# Mutating a nanobody against an NADH-dependent flavin reductase

The target is an NADH-dependent flavin reductase from Alphaproteobacteria.

Target sequence: MSDSAIFDATSIRALRDCCSRFATGVAVITTRTPEGDHGMTLSAFMSVSLDPPLICISVDKRAKMLPRIEASEQYVVNVLPEHMRAHALHFAGRPEAGLTDLFEERYGLPVLREAAAVIVTDLVQCVTAGDHVLLVGHVRHFRHDSFARPLLWYAGEFGSLAAWANPAI

Starting nanobody, numbered sequentially along the chain: EVQLVESGGGLVQAGGSLRLSCAASGSILYIRRMGWYRQAPGKQRVVVASIGLLGSADYSNSVKGRFTISRDNAKNTVYLQMNSLKPEDTAVYYCWLLGVYDRQYWGQGTQVTVSS

Backbone model:
Amino acid sequence: MSDSAIFDATSIRALRDCCSRFATGVAVITTRTPEGDHGMTLSAFMSVSLDPPLICISVDKRAKMLPRIEASEQYVVNVLPEHMRAHALHFAGRPEAGLTDLFEERYGLPVLREAAAVIVTDLVQCVTAGDHVLLVGHVRHFRHDSFARPLLWYAGEFGSLAAWANPAI
Amino acid sequence: EVQLVESGGGLVQAGGSLRLSCAASGSILYIRRMGWYRQAPGKQRVVVASIGLLGSADYSNSVKGRFTISRDNAKNTVYLQMNSLKPEDTAVYYCWLLGVYDRQYWGQGTQVTVSS
Repeated sequence: MSDSAIFDATSIRALRDCCSRFATGVAVITTRTPEGDHGMTLSAFMSVSLDPPLICISVDKRAKMLPRIEASEQYVVNVLPEHMRAHALHFAGRPEAGLTDLFEERYGLPVLREAAAVIVTDLVQCVTAGDHVLLVGHVRHFRHDSFARPLLWYAGEFGSLAAWANPAI
Repeated sequence: EVQLVESGGGLVQAGGSLRLSCAASGSILYIRRMGWYRQAPGKQRVVVASIGLLGSADYSNSVKGRFTISRDNAKNTVYLQMNSLKPEDTAVYYCWLLGVYDRQYWGQGTQVTVSS
């Protein structure tokens, strides 16, 4: 008996919509190849381990970024602050003509200048998971801006934090 | 602890071929790069080839086009196919592994001797 009949396009959209209720930040994943510097917006970022220091991103098998990361075996997670919505759109395929000179070079890789957090990795594990690949990165370098307010993604929409209800926590 | 077991060295005539292999075992969770170094008598140990997780390979100029590195991640094993061997390739060949925290692990070495 095949269960494929219960996962049609409507069910897939419903699952995506359900998952979207888990609010996230927004990141731009960057890497460098001989063809140049590349970026891709995603929200599927997860911290994995402190010892060893590992993070993970989930990348659609069809993404142009996937073969680029596979070739470089490195990626940077650039967590976006709330004022960089235009960057999120740009690296999601909606280019913004006024967005130039976006990257600085750090550790041989492109990094977004105003990112709220930057995590530089070497690839240590790839796991095929259905229509995505999980890319586990060993953290080489990291930094963050403690004063940055994040760009949020919720229910298919960009958002911002309200004022902190309890900022000391 | 981590153990590296090399095999495939030996004596071969110039123009011949050898295939080195090195299996890693022990408490290894993540292997970022694997490779081969060599040390000729009276010389420093130098890189021959290395390969990343997904097959991105680097070769020294002296072996490029003659040697091929590959790895089998399921077996934690790295291979070096050495073709068109020259007397200059005579050395002890060391398996090398780069793990987390940039820790390096070394095999005990296998002798390769190329006679003219």

Every structure and effect on binding described here comes from computation, not experiment.

## L54N

Problem: What happens when the binder's L54, in CDR2, becomes a polar asparagine?

Solution: The mutation is predicted to be tolerated, with no gain, so the parent sequence stays. Leucine lies against target E70, E73, L123 and C126 and makes a backbone hydrogen bond to E73. Asparagine keeps only the E70 contact, and the contacts do not explain why this costs so little.

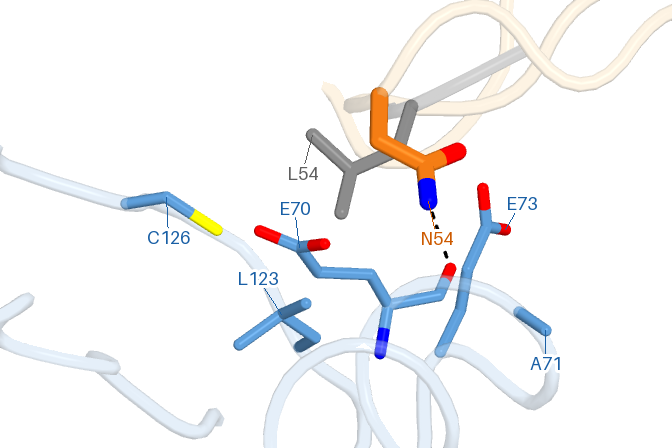
L54N, with the old side chain gray, the new one orange, and target E70, E73, L123 and C126 blue. Dashes in these pictures mark polar contacts in a single prediction; only those that persist from model to model count as bonds in the text.

## Y30N

Problem: How does asparagine fare in place of the binder's Y30, in CDR1?

Solution: It is predicted to weaken binding. Tyrosine covers the target's P52, L54, V124 and Q125, while asparagine reaches only V124. This largely nonpolar patch probably needs a hydrophobic partner, and a new salt bridge from binder D102 to target R140 does not compensate.

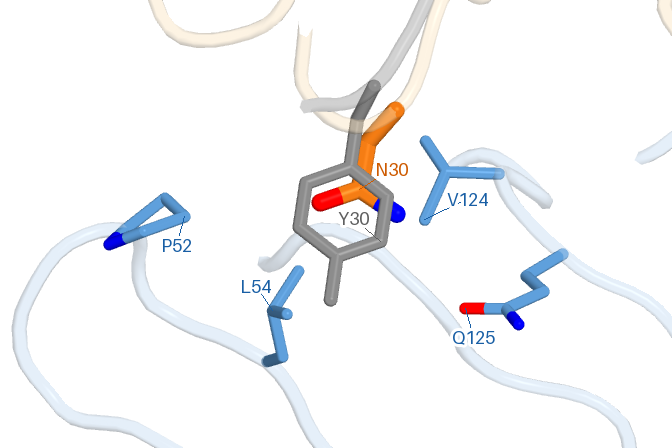
Y30N beside target P52, L54, V124 and Q125.

## G55S

Problem: Does it matter if the binder's G55, in CDR2, becomes serine?

Solution: The ranking hardly moves, and glycine stays. Both residues only graze target E73, so the added hydroxyl seems to have little to do.

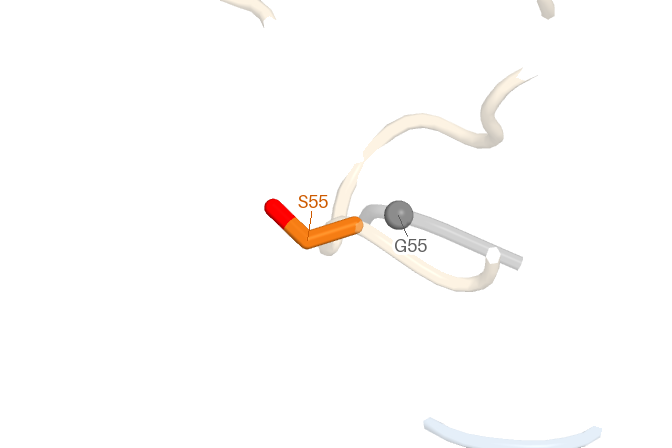
G55S, with no target residue close enough to draw.

## L54W

Problem: What does a large tryptophan do at binder position 54?

Solution: This variant is a poorer predicted binder. It has no reliable modelled pose, so its contacts are unknown. The double ring may be too bulky for leucine's place by target E70, L123 and C126.

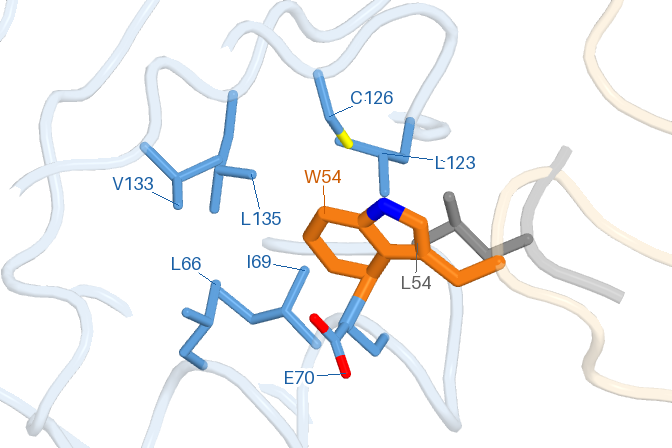
L54W among target L66, I69, E70, L123, C126 and L135.

## L53K and L54V

Problem: Suppose the binder's CDR2 leucines, L53 and L54, become lysine and valine. What follows?

Solution: The pair is predicted to be damaging. The leucines together cover target L123 through C126, whereas the variant cannot be placed with confidence. A charge on this mostly hydrophobic strand could be costly, as could a shorter side chain at 54, but the effects are not separated.

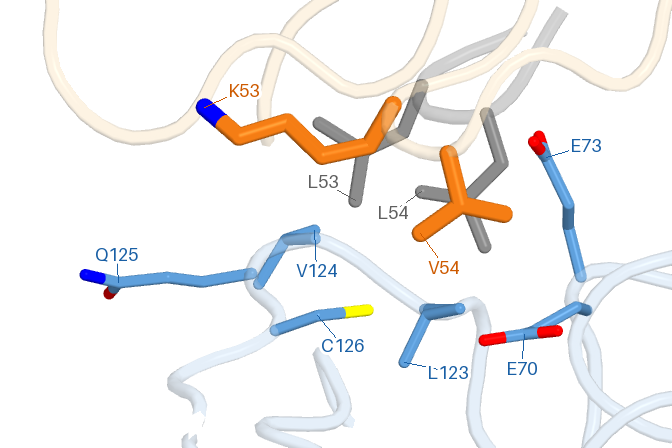
L53K and L54V near target E70, E73 and L123 through C126.

## S56G

Problem: What if the binder's S56, in CDR2, loses its side chain?

Solution: Predicted binding is about the same, and serine stays. Its backbone hydrogen bond to target E73 gives way to a glancing contact, suggesting that this bond contributes little.

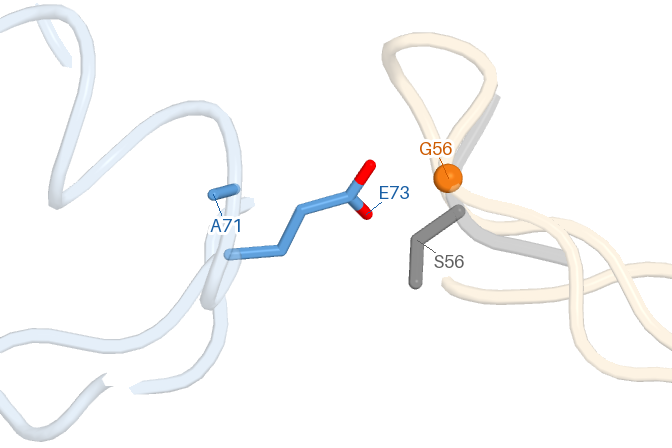
S56G beside target A71 and E73.

## L53I and L54I

Problem: How does the binder respond to isoleucine at both 53 and 54?

Solution: The variant ranks level with the parent sequence and is not adopted. The isoleucines touch the same target residues as the leucines, probably because size and hydrophobicity are conserved. Position 54 loses its backbone hydrogen bond to target E73, while binder D102 pairs with target R140.

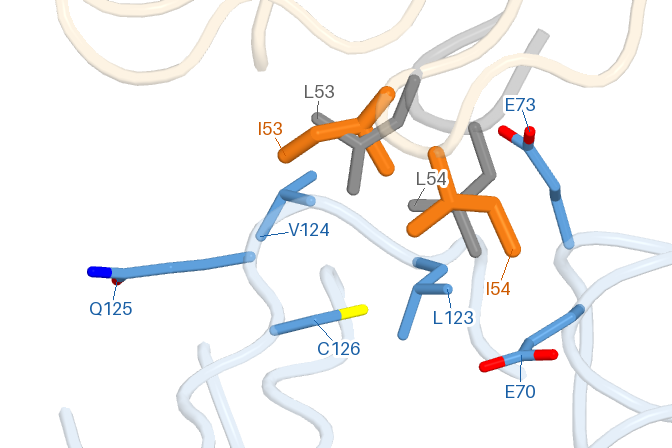
L53I and L54I with target E70, E73 and L123 through C126.

## G52S and G55Y

Problem: What comes of replacing the binder's CDR2 glycines, G52 with serine and G55 with tyrosine?

Solution: Together they are predicted to be tolerated, though neither is kept. S52 brushes target E73 as glycine does, and Y55 finds no lasting partner. Binder L53 loses its hydrogen bond to E73 and binder L54 its contact with target L123, perhaps offset by a salt bridge from binder D102 to target R140.

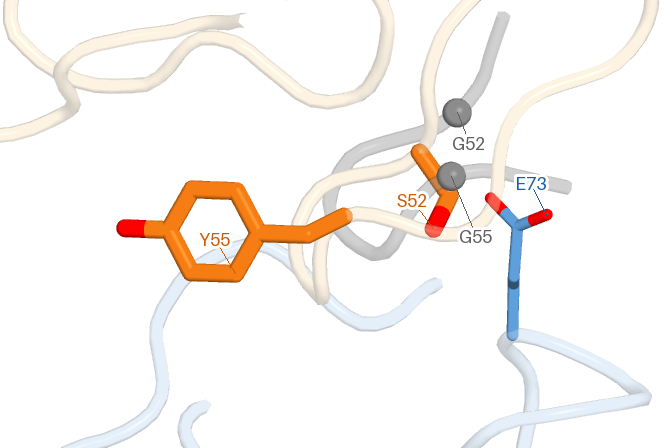
G52S and G55Y near target E73.

## G52V and Y101D

Problem: And if binder G52 becomes valine while Y101, in CDR3, becomes aspartate?

Solution: The variant is predicted to bind far worse and has no dependable pose. In the parent sequence, Y101 rests on target P52 and P53 and hydrogen-bonds to D51 and, through backbone, H138. Aspartate might repel D51, or valine might crowd CDR2; neither can be blamed alone.

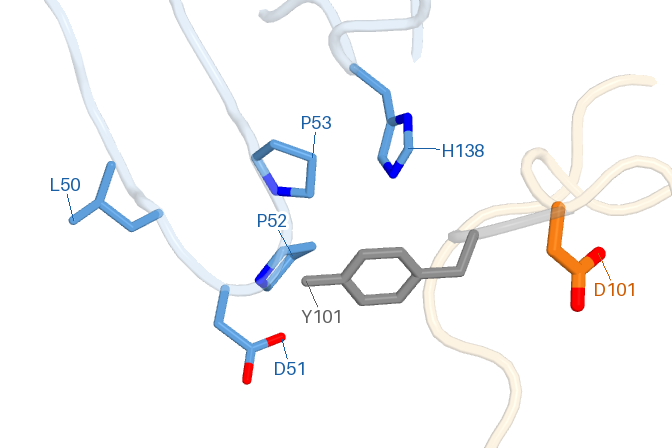
Y101D beside target D51, P52, P53 and H138.

## Y101R

Problem: What is the effect of a positively charged arginine at binder position 101?

Solution: It is predicted to strengthen binding, and this variant becomes the parent sequence. Arginine trades tyrosine's contacts for packing against target H138, and binder D102 forms a salt bridge with target R140. Binder Y30 and V100 leave target P52, and binder L53 loses its hydrogen bond to target E73. The salt bridge may help, but it also appears in variants that do not improve, so the contacts do not fully explain the gain.

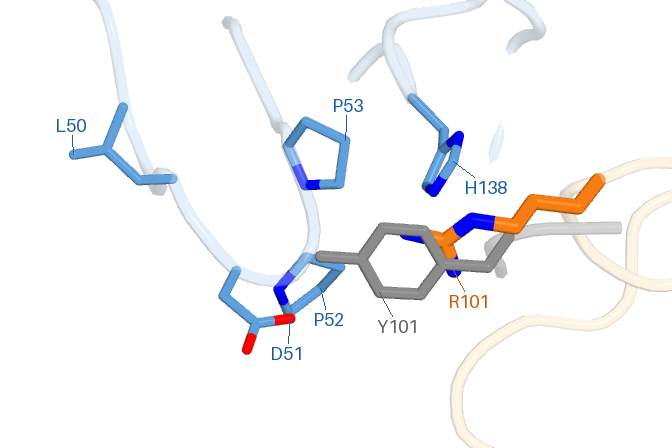
Y101R beside target D51, P52, P53 and H138.

## R103K

Problem: Does exchanging the binder's R103, in CDR3, for lysine make a difference?

Solution: The mutation is predicted to be neutral, and arginine stays. The charge is conserved, and neither side chain holds a steady contact with the target.

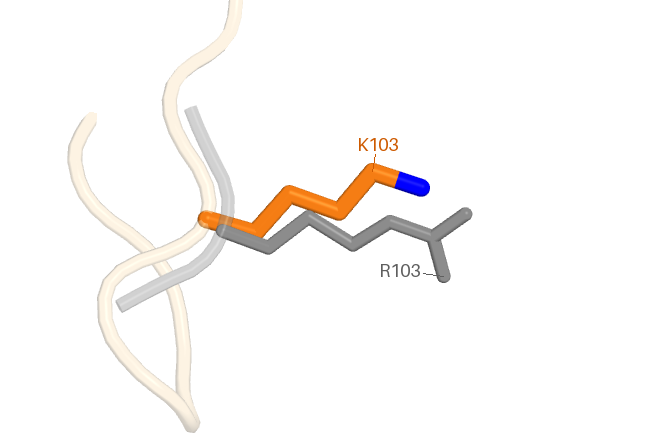
R103K, with no target residue near enough to show.

## L53V

Problem: What happens when the binder's L53 shortens to valine?

Solution: The variant ranks higher and is the new parent sequence. Valine retains target L123, V124 and Q125 and adds C126, while binder Y30 regains target P52. A more compact hydrophobic side chain may let CDR2 settle closer to the strand.

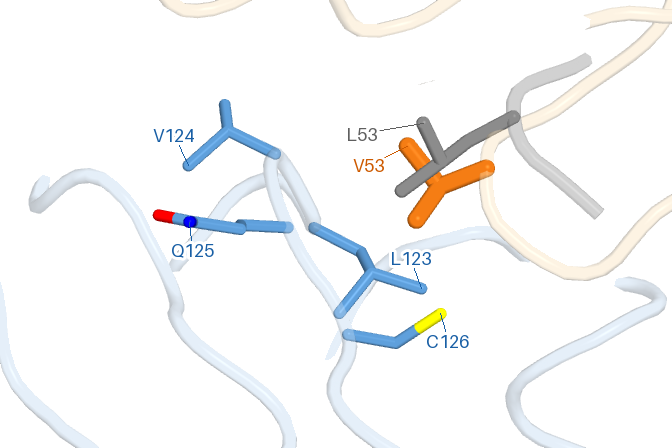
L53V against target L123, V124, Q125 and C126.

## Y30L and S56H

Problem: How do leucine at binder position 30 and histidine at 56 fare together?

Solution: They make a better predicted binder, and both are carried forward. L30 keeps target P52 and V124 but gives up tyrosine's contact with the target's L54. H56 lies against target E70, as serine does by this stage. Leucine plausibly suits the nonpolar patch and histidine the acidic neighbour, but the credit cannot be divided.

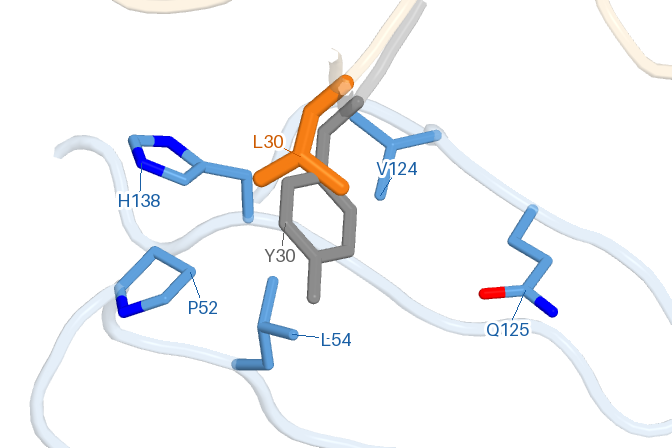
Y30L with target P52, L54, V124, Q125 and H138.

## V53Y and L54Y

Problem: What if binder positions 53 and 54 both become tyrosine?

Solution: The variant ranks far lower, and no trustworthy pose emerges. In the parent sequence, V53 follows target L123 through C126, and binder L54 nestles among target I69, E70, L123, C126 and L135. Two aromatic rings probably overfill this space.

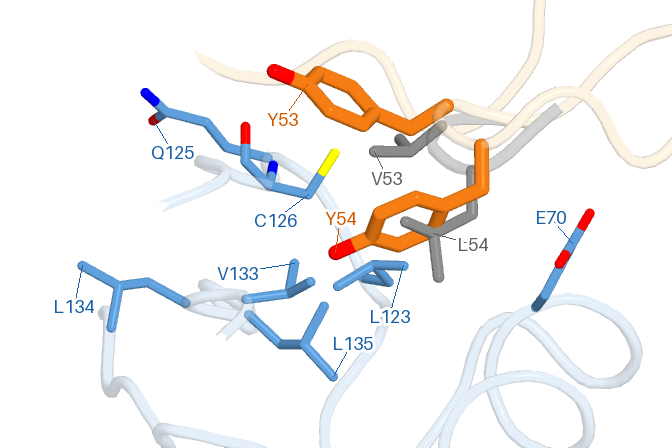
V53Y and L54Y laid onto the parent sequence's pose, near target E70, L123, Q125, C126 and L135.

## L54F

Problem: How does a single phenylalanine at binder position 54 compare with leucine?

Solution: It is predicted to bind worse. The ring keeps target E70, L123 and C126 and reaches L66, but loses I69 and L135; binder V53 also slips off C126. Both residues are hydrophobic, so shape is the likelier cause.

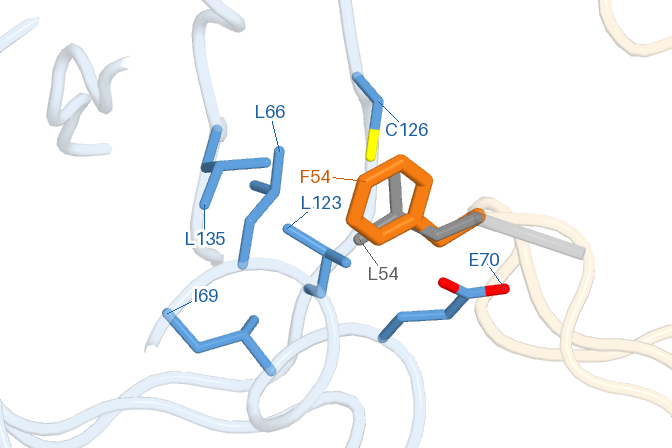
L54F among target L66, I69, E70, L123, C126 and L135.

## L30W and R33N

Problem: In the binder's CDR1, what follows when L30 becomes tryptophan and R33 becomes asparagine?

Solution: The pair is predicted to be severely damaging, and the pose is uncertain. In the parent sequence, L30 touches target P52 and V124, and R33 forms a salt bridge with target E73. Losing that charge, adding bulk at 30, or both could be responsible.

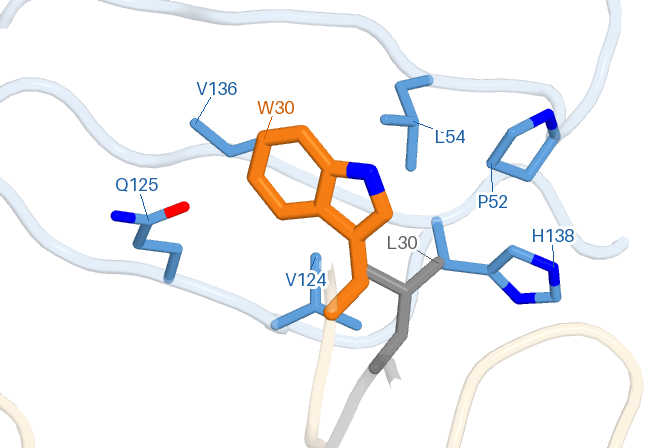
L30W near target P52, L54, V124 and H138.

## L30N

Problem: What does asparagine do in place of the binder's L30?

Solution: This variant ranks lower. It holds target V124 but loses P52, echoing Y30N and again suggesting that a short polar side chain covers this patch poorly.

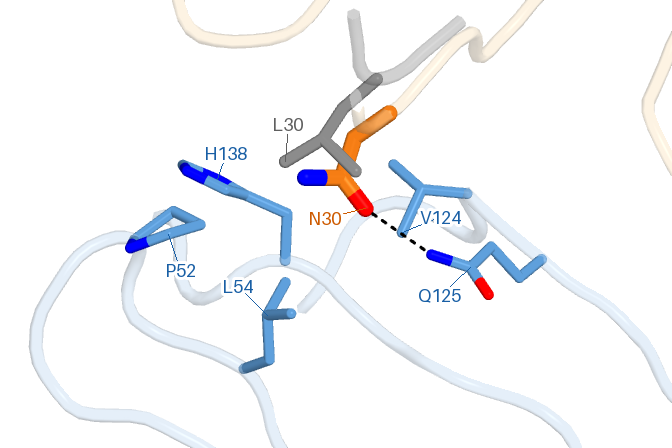
L30N near target P52, L54, V124 and H138.

## R101Q

Problem: What changes when the binder's R101 becomes an uncharged glutamine?

Solution: The mutation is predicted to be tolerated, without displacing the parent sequence. Arginine's contact with target H138 disappears, and glutamine makes no persistent replacement. Neither that contact nor the positive charge therefore seems essential.

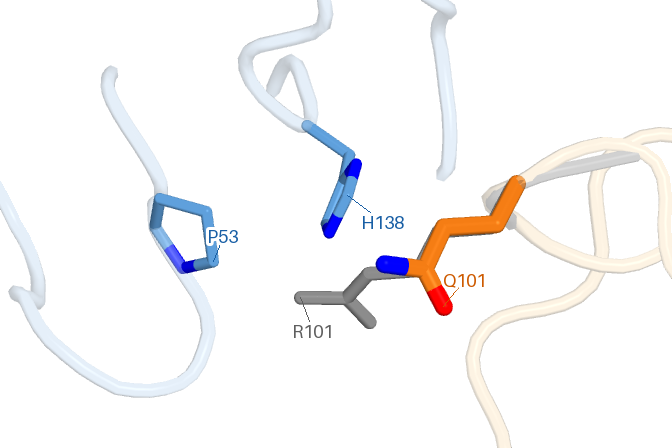
R101Q beside target P53 and H138.

## What the target wants from a binder

The best design carries Y30L, L53V, S56H and Y101R. It ranks far higher than the starting nanobody, and its interface is modelled with confidence.

Final sequence: EVQLVESGGGLVQAGGSLRLSCAASGSILLIRRMGWYRQAPGKQRVVVASIGVLGHADYSNSVKGRFTISRDNAKNTVYLQMNSLKPEDTAVYYCWLLGVRDRQYWGQGTQVTVSS

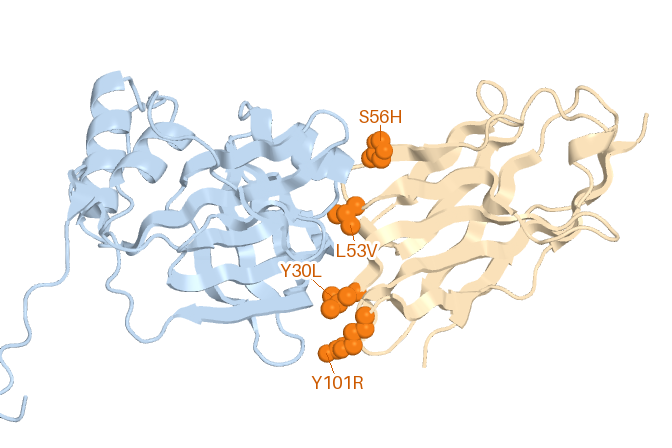
The final complex, with the target pale blue, the binder pale orange and the mutated side chains as orange spheres.

The predictions favor moderately sized aliphatic side chains around the target's L123 to C126 strand. Binder V53 lies along it, binder L54 extends to target I69 and L135, and binder L30 spans target P52 and V124.

Around this core, the model pairs binder R32, R33 and D102 with the oppositely charged target D122, E73 and R140, respectively, though no variant tests these bridges singly. Binder H56 meets target E70, and binder V100 and R101 meet target H138, with glutamine serving about as well at 101.

The predictions disfavor aromatic rings at binder position 54, where isoleucine and even asparagine are tolerated, and they disfavor asparagine at 30. The pairs L53K with L54V, G52V with Y101D, V53Y with L54Y, and L30W with R33N are also expected to weaken binding.